Nanobody variants against a Streptomyces CopG family regulator

The surface this nanobody covers on its target, a CopG family transcriptional regulator from Streptomyces, consists of two helical stretches and the loops beside them. It mixes hydrophobic side chains with polar and acidic ones.

Target sequence: MPKLVLIPSDGPSEQQLAEIEAGVRASVITDFLKARSRGDSLAQLEAEYLAAQIDRSTPDGPRLSDELDALRQSTAA

Starting nanobody sequence: EVQLLESGGGEVQPGGSLRLSCAASGFNLGLSYMSWYRQAPGKQREWVSVIFILGNTAYAESVKGRFTISRDNAKNTLYLQMSSLRAEDTAVYYCARGQRSRGGAIVASWGQGTLVTVKP

Here is the predicted structure of the unmutated complex.
């Protein structure tokens, strides 16, 4: 529904943005899981902090903080 | 207040190199989408490159392999290393702070620009 009032110049494509964001999200998830597997509470907190910053910068996308919360709660180990 | 201040423009020969800088203030550059745009005389401003958190990047096809976007978070400064410059790269180059929105990205803040002239 919302019609965006956009800057006339083209920016990066939606695909390019999605690829950037997927790479960033994958890196944070990987770091979180590695930190958890070695019991590194500080590294887990750092991953959660960065996830919050990513969520602030990508407010219309799925929340990475929620994904880390789900991973924490769903651990099989 | 957000400020973006570009520098490093000048005249170069074809095949030459330049590094542009953009000093940012009023926000944390390392937590934002940061881009370079350019505008050649008589043409629309066009996107050149973007960098995001963790250093992930993308480039316009016309500059891929020749330009490298980077930043120094301690100095809150964005860079564009330009190599193998061509006459068609002549433009005013703008530093831009981006925000993600539905369907794309928008520019929230612009610098005043720095001129790059590649002599024919």
């Amino acid at each position: 529904m919302p019609k965006l009032v956009l800057i006339p110049s083209d920016g990066p494509s939606e695909q390019q943005l999605a690829e950037i964001e997927a790479g960033v999200r994958a890196s944070v998830i990987t770091d979180f899981l590695k930190a958890r597997s070695r019991g590194d509470s500080l590294a887990q907190l750092e991953a959660e902090y960065l996830a919050a910053q990513i969520d602030r910068s990508t407010p219309d996308g799925p929340r990475l903080s929620d994904e880390l919360d789900a991973l924490r709660q769903s651990t099989a180990a | 207040e957000v400020q973006l201040l570009e520098s490093g423009g000048g005249e170069v020969q074809p095949g030459g190199s330049l590094r542009l800088s953009c000093a940012a203030s009023g926000f944390n550059l390392g937590l934002s989408y940061m881009s370079w745009y350019r505008q050649a005389p008589g043409k629309q401003r066009e996107w050149v490159s973007v960098i995001f958190i963790l250093g992930n990047t993308a480039y316009a096809e016309s500059v891929k392999g020749r330009f490298t976007i980077s930043r120094d978070n301690a100095k809150n400064t964005l860079y564009l290393q330009m190599s193998s410059l061509r006459a068609e790269d002549t433009a005013v180059y703008y530093c831009a702070r981006g925000q993600r929105s539905r369907g794309g990205a928008i520019v929230a803040s612009w610098g005043q620009g720095t001129l790059v002239t590649v002599k024919p």

Residues are numbered sequentially along each chain, not by an antibody scheme. Every structure and binding effect here is a computed prediction rather than a measurement, and may be mistaken. Each candidate makes one edit to the binder and is compared with the best design so far, initially the starting nanobody.

Is predicted binding better after p.Ile53Phe in CDR2, or not?

Result: Not. It is worse. The binder's Ile53 rests against target Leu50 and Ile54, and phenylalanine keeps both while adding target Gln53. These contacts do not explain the decline, and the edit is set aside.

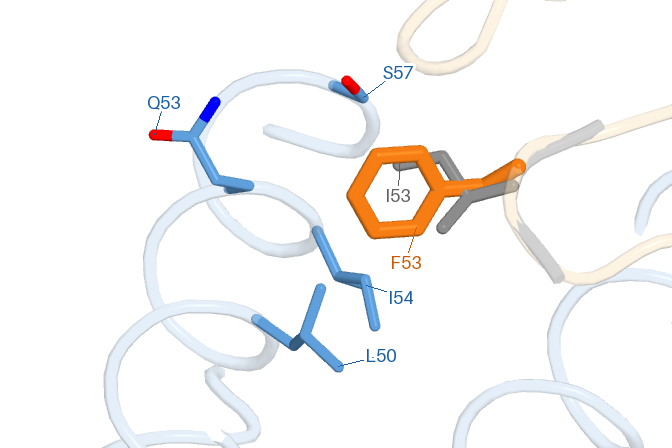
The p.Ile53Phe edit is shown with the old side chain in gray, the new one in orange, and target Leu50, Gln53, Ile54 and Ser57 in blue. Here and below, any dashes link polar atoms that lie close in one sampled model; some don't hold up in repeat predictions, and the text doesn't count them.

Is predicted binding lost with p.Arg100Tyr in CDR3?

Result: Yes, it declines steeply. The binder's Arg100 forms salt bridges with target Glu14 and Glu21 and lies against Leu17 and Thr58. With tyrosine, the nanobody cannot be placed reliably on the target, probably because a neutral ring cannot replace the positive charge between those acids. Arginine stays.

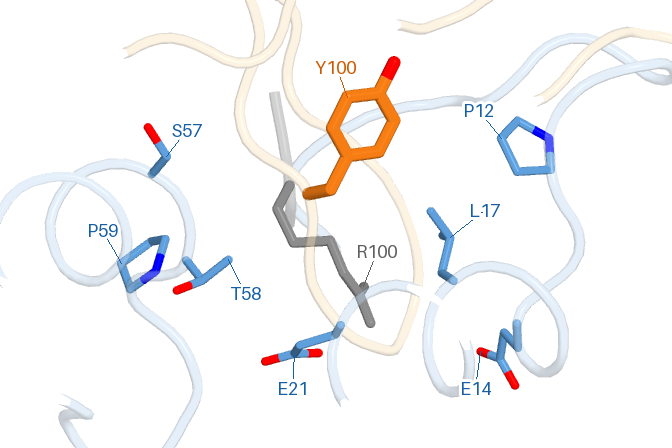
The p.Arg100Tyr edit is shown with target Glu14, Leu17, Glu21 and Thr58.

Should I expect p.Ala105Ser in CDR3 to boost binding?

Result: No, expect a large decline. The binder's Ala105 only grazes target Leu17, yet the serine candidate has no dependable bound structure. A hydroxyl may be unwelcome beside leucine, though so slight a contact hardly explains the size of the effect. Alanine is kept.

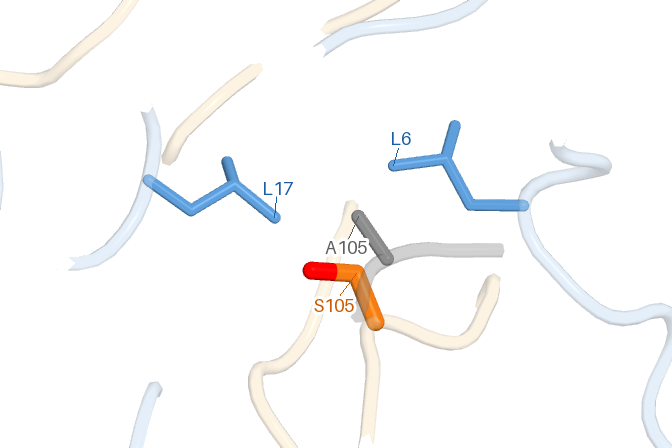
The p.Ala105Ser edit appears with target Leu6 and Leu17.

Is the p.Arg100Lys candidate predicted to bind the target more strongly?

Result: No, it appears to bind far more weakly. Lysine keeps the positive charge, but no convincing complex emerges. Since tyrosine also fares badly, bridging target Glu14 and Glu21 seems to need arginine's reach and its broad, hydrogen-bonding guanidinium group. The binder keeps Arg100.

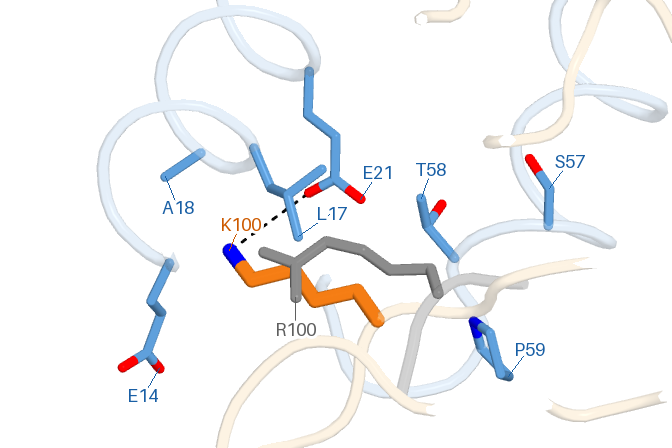
The p.Arg100Lys edit is drawn with target Glu14, Leu17, Glu21 and Thr58.

Is modelled binding better after p.Phe52Leu in CDR2, or not?

Result: Not. It is much worse. The binder's Phe52 spans target Ile20, Ser57 and Thr58, while leucine leaves the nanobody's placement uncertain. Hydrophobic character alone is apparently not enough here, and the edit is dropped.

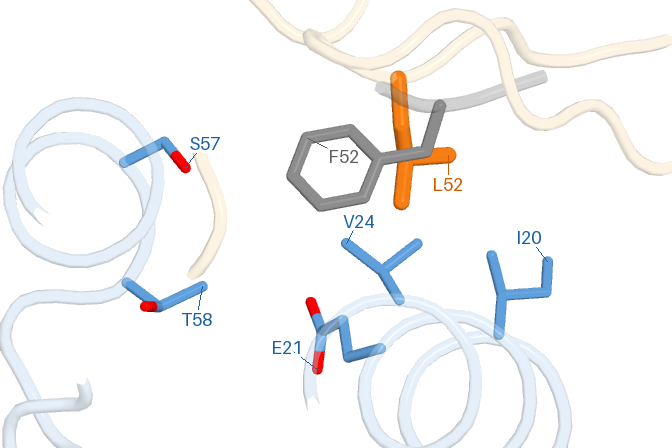
The p.Phe52Leu edit is shown with target Ile20, Ser57 and Thr58.

Is binding predicted to be lost with p.Gly103Glu in CDR3?

Result: Yes, it falls sharply. The binder's Gly103 just brushes target Glu14, and the glutamate candidate has no well-defined docking position. The new acid may repel that target glutamate, or the loop may need glycine's flexibility. Glycine remains.

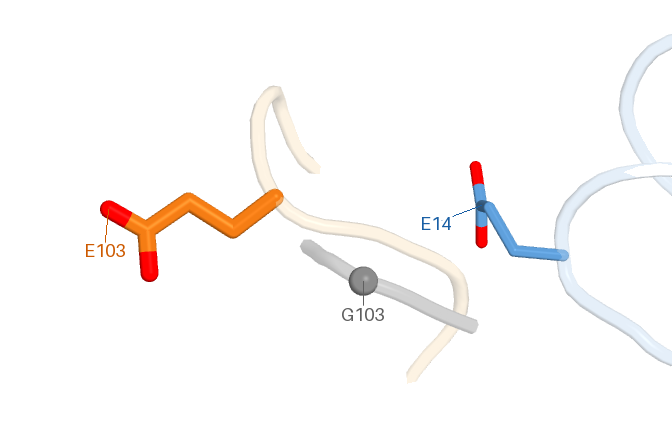
The p.Gly103Glu edit appears with target Glu14.

Should I expect p.Tyr33Arg in CDR1 to boost binding?

Result: No, expect a steep decline. The binder's Tyr33 lies against target Leu17 and Glu21 and hydrogen-bonds to the latter. Arginine could in principle pair with that acid, but it yields no trustworthy complex, which suggests that charge cannot substitute for the ring and its hydroxyl. Tyrosine stays.

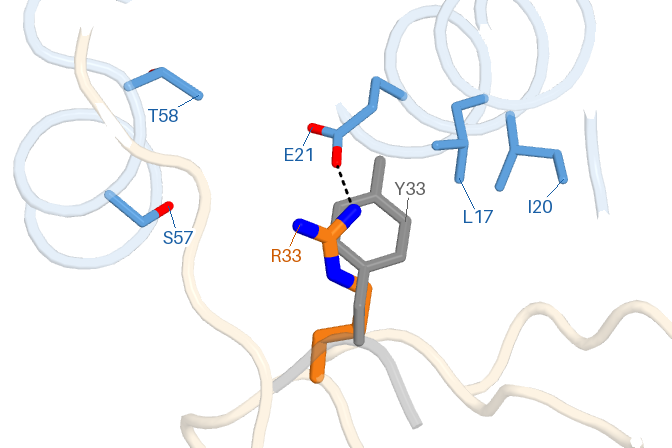
The p.Tyr33Arg edit is drawn with target Leu17, Ile20 and Glu21.

Is the p.Ser101Leu candidate predicted to bind the target more strongly?

Result: No, it appears to bind much more weakly. The binder's Ser101, in CDR3, makes only glancing contact with target Asp60. With leucine the bound arrangement is unclear, perhaps because a bulky hydrophobic group fits poorly beside this acidic loop residue. Serine is retained.

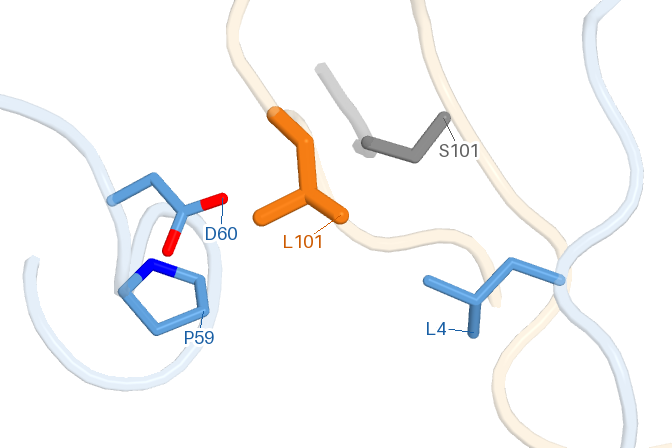
The p.Ser101Leu edit is shown with target Leu4, Pro59 and Asp60.

Is predicted binding better after p.Ser101Asn, or not?

Result: Not. It is far worse. Asparagine keeps a polar group in the position near target Asp60, yet it too gives no reliable placement. Both replacements are larger than serine, so limited room or the shape of CDR3 is a likelier cause than polarity. Serine stays again.

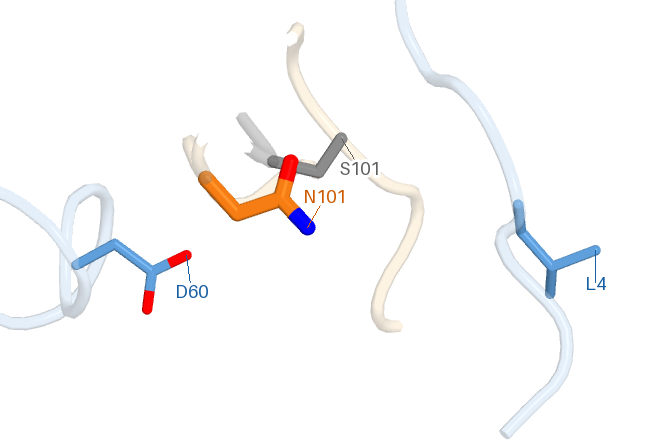
The p.Ser101Asn edit appears with target Leu4 and Asp60.

Is modelled binding lost with p.Phe52Ile?

Result: No, it is gained. Isoleucine keeps the contact with target Ile20 and trades Ser57 and Thr58 for Glu21 and Val24. Nearby, the binder's Asn56 gains a hydrogen bond to the backbone of target Ile20, and the binder's Ala58 settles against that same residue. Unlike leucine, isoleucine branches next to the backbone, a shape that may fit this helix better. This candidate becomes the best design so far.

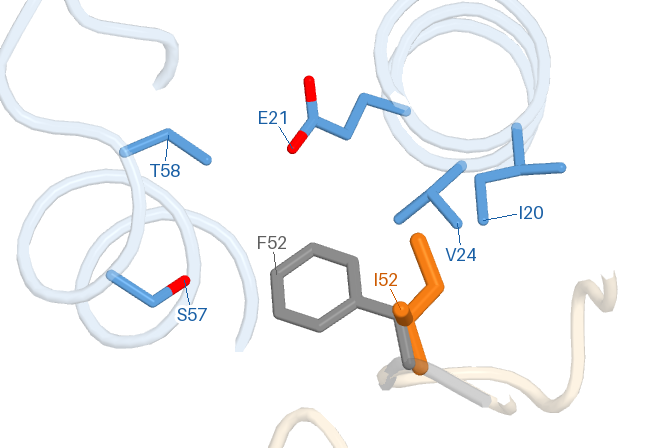
The p.Phe52Ile edit is drawn with target Ile20, Glu21, Val24, Ser57 and Thr58.

Should I expect p.Asn56Ser in CDR2 to boost binding?

Result: No, expect about the same binding. Serine still touches target Ile20 but gives up asparagine's hydrogen bond to its backbone and the contact with target Val24. Elsewhere, target Asp10 loses its contacts with the binder's Tyr37 and forms a backbone hydrogen bond with the binder's Trp47. The asparagine bond thus seems dispensable or compensated, but with no gain the edit is not kept.

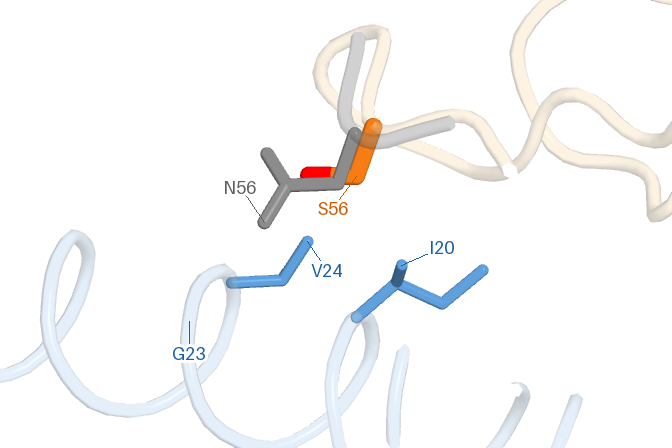
The p.Asn56Ser edit is shown with target Ile20, Gly23 and Val24.

Is the p.Ile106Tyr candidate predicted to bind the target more strongly?

Result: No, it appears comparable. Neither side chain at this CDR3 position makes lasting contact with the target, which probably explains why the swap matters so little. Isoleucine remains.

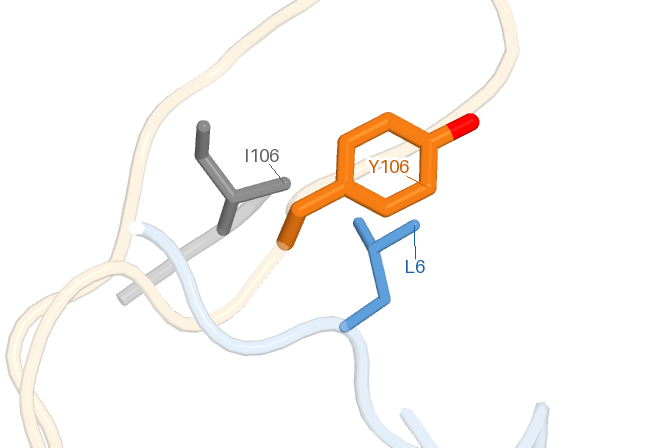
The p.Ile106Tyr edit appears with target Leu6.

Is computed binding better after p.Gly104Leu in CDR3, or not?

Result: Not. It is worse. The backbone of the binder's Gly104 hydrogen-bonds to target Glu14, whereas leucine holds no consistent contact. The binder's Val50 also loses touch with target Pro12, and target Asp10 again switches from the binder's Tyr37 to its Trp47. The added side chain may push the loop out of position, and glycine is kept.

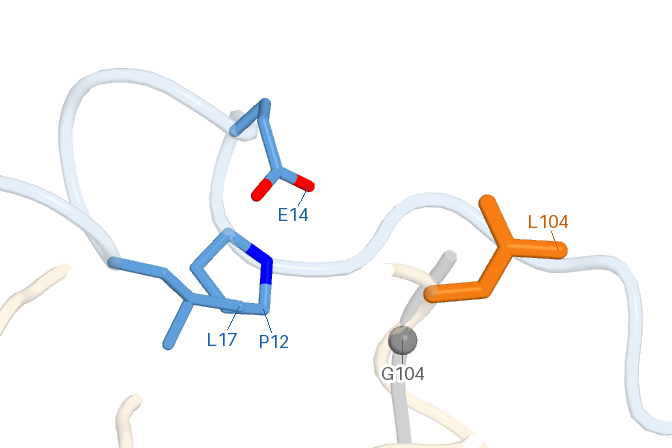
The p.Gly104Leu edit is drawn with target Pro12, Glu14 and Leu17.

Is predicted binding lost with p.Asn56Leu?

Result: Yes, it declines greatly. Leucine keeps the contacts with target Ile20 and Val24 and adds Gly23, but loses the hydrogen bond. Serine loses that bond without penalty, so the trouble is more plausibly a bulky nonpolar group pressed against the helix backbone. Asparagine stays.

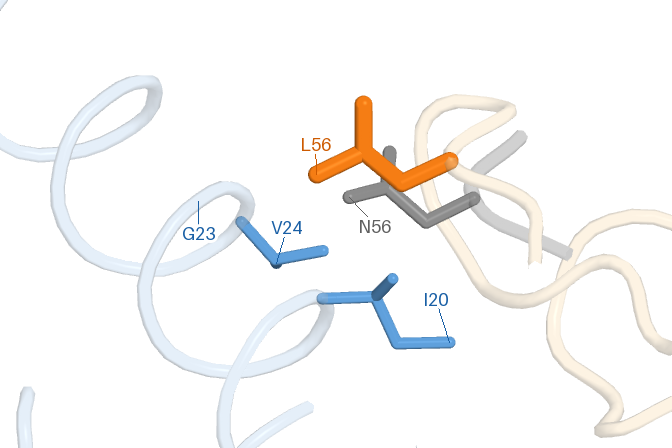
The p.Asn56Leu edit is shown with target Ile20, Gly23 and Val24.

Should I expect p.Gly98Leu in CDR3 to boost binding?

Result: Yes, a boost is likely. The binder's Gly98 has no stable contact with the target, while leucine reaches target Pro12. Covering proline's nonpolar ring plausibly adds hydrophobic packing where there was room to spare. The edit joins p.Phe52Ile in the best design so far.

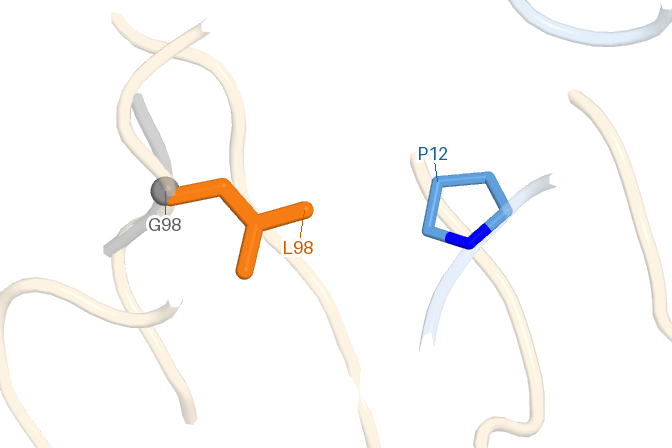
The p.Gly98Leu edit appears with target Pro12.

Is the p.Ile53Phe candidate, now built on a binder with Ile52 and Leu98, predicted to bind the target more strongly?

Result: Yes, it appears to bind more strongly. Here the binder's Ile53 touches only target Ile54, whereas phenylalanine reaches Val24, Leu50, Gln53, Ile54 and Ser57, spanning both target helices. The same edit is unfavorable in the starting design. The smaller neighbor at binder position 52 may now leave room for the ring, although no candidate separates its influence from that of the binder's Leu98. The edit is carried forward.

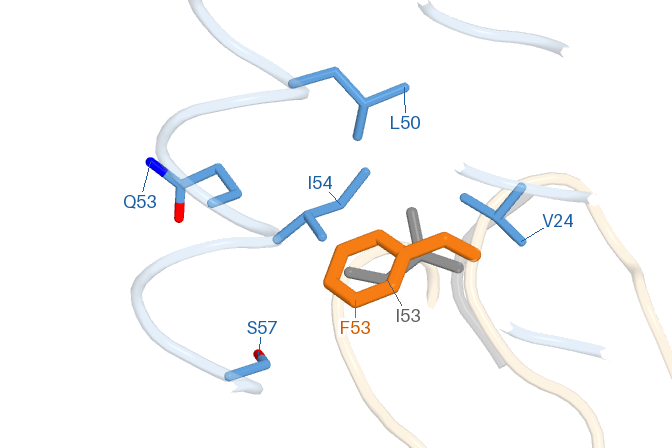
The p.Ile53Phe edit is drawn with target Val24, Leu50, Gln53, Ile54 and Ser57.

Is predicted binding better after p.Phe53Met, or not?

Result: Not. It is worse. Methionine retains target Gln53 and Ile54 but lets go of Val24, Leu50 and Ser57. A slender, flexible chain presumably fills the space between the helices less well than a broad ring. Phenylalanine stays.

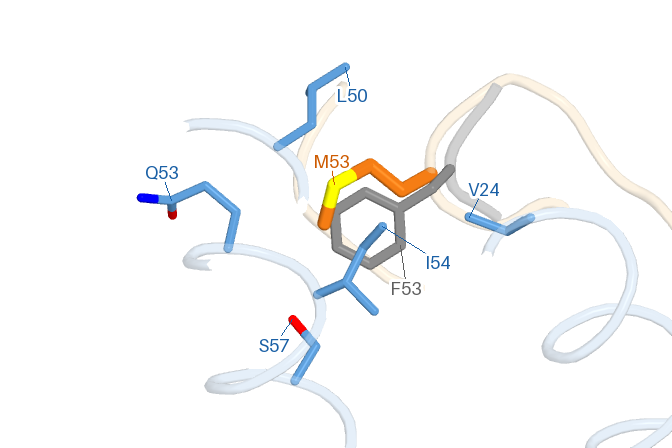
The p.Phe53Met edit is shown with target Val24, Leu50, Gln53, Ile54 and Ser57.

Is modelled binding lost with p.Tyr33Val?

Result: Yes, it drops sharply. With valine there is no credible bound structure. It lacks the hydroxyl that bonds to target Glu21 and is probably too short to cover target Leu17. Together with the arginine candidate, this points to a need for tyrosine's combination of shape and hydrogen bonding, and the edit is dropped.

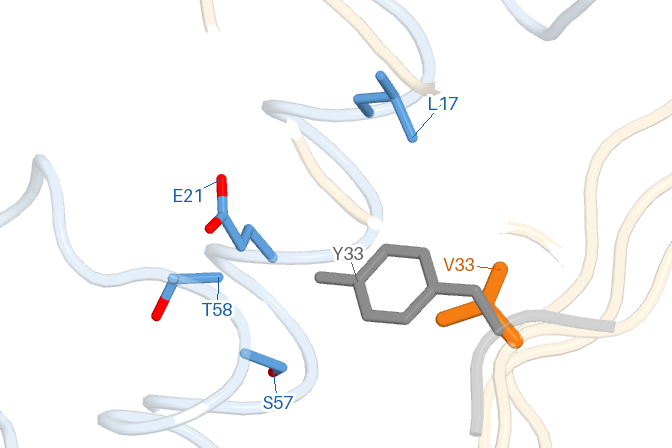
The p.Tyr33Val edit appears with target Leu17, Glu21, Ser57 and Thr58.

The best design overall is p.Phe52Ile/p.Ile53Phe/p.Gly98Leu. It is predicted to bind far better than the starting nanobody, and its interface is modelled with confidence.

Final sequence: EVQLLESGGGEVQPGGSLRLSCAASGFNLGLSYMSWYRQAPGKQREWVSVIIFLGNTAYAESVKGRFTISRDNAKNTLYLQMSSLRAEDTAVYYCARLQRSRGGAIVASWGQGTLVTVKP

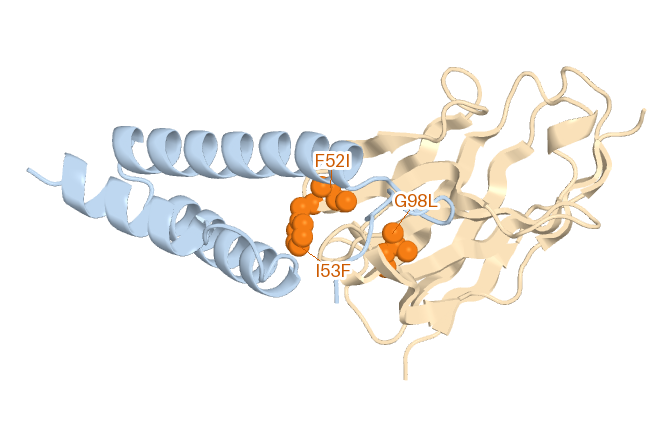
The whole final complex shows the target in pale blue, the binder in pale orange, and the side chains that differ from the start as orange spheres.

For this target, the predictions favor a binder that meets the acidic residues precisely. The binder's Arg100 bridges target Glu14 and Glu21, supported by hydrogen bonds from the binder's Tyr33 and Gly104 backbone. The binder's Arg102 pairs with target Asp60, and its framework residues Tyr37 and Trp47 cover the target loop from Asp10 to Pro12, though no edit tests these positions.

On the nonpolar surface, the predictions favor matched shapes: isoleucine at binder position 52 against target Ile20 and Val24, leucine at position 98 over target Pro12 and, with those in place, phenylalanine at position 53 across both helices. Binder position 56 suits a small polar residue, either asparagine or serine, and position 106 accepts isoleucine or tyrosine. The predictions argue against replacing the binder's Tyr33, swapping its Arg100 even for lysine, putting leucine at position 52 or 56, or enlarging its small CDR3 residues Ser101, Gly103, Gly104 and Ala105.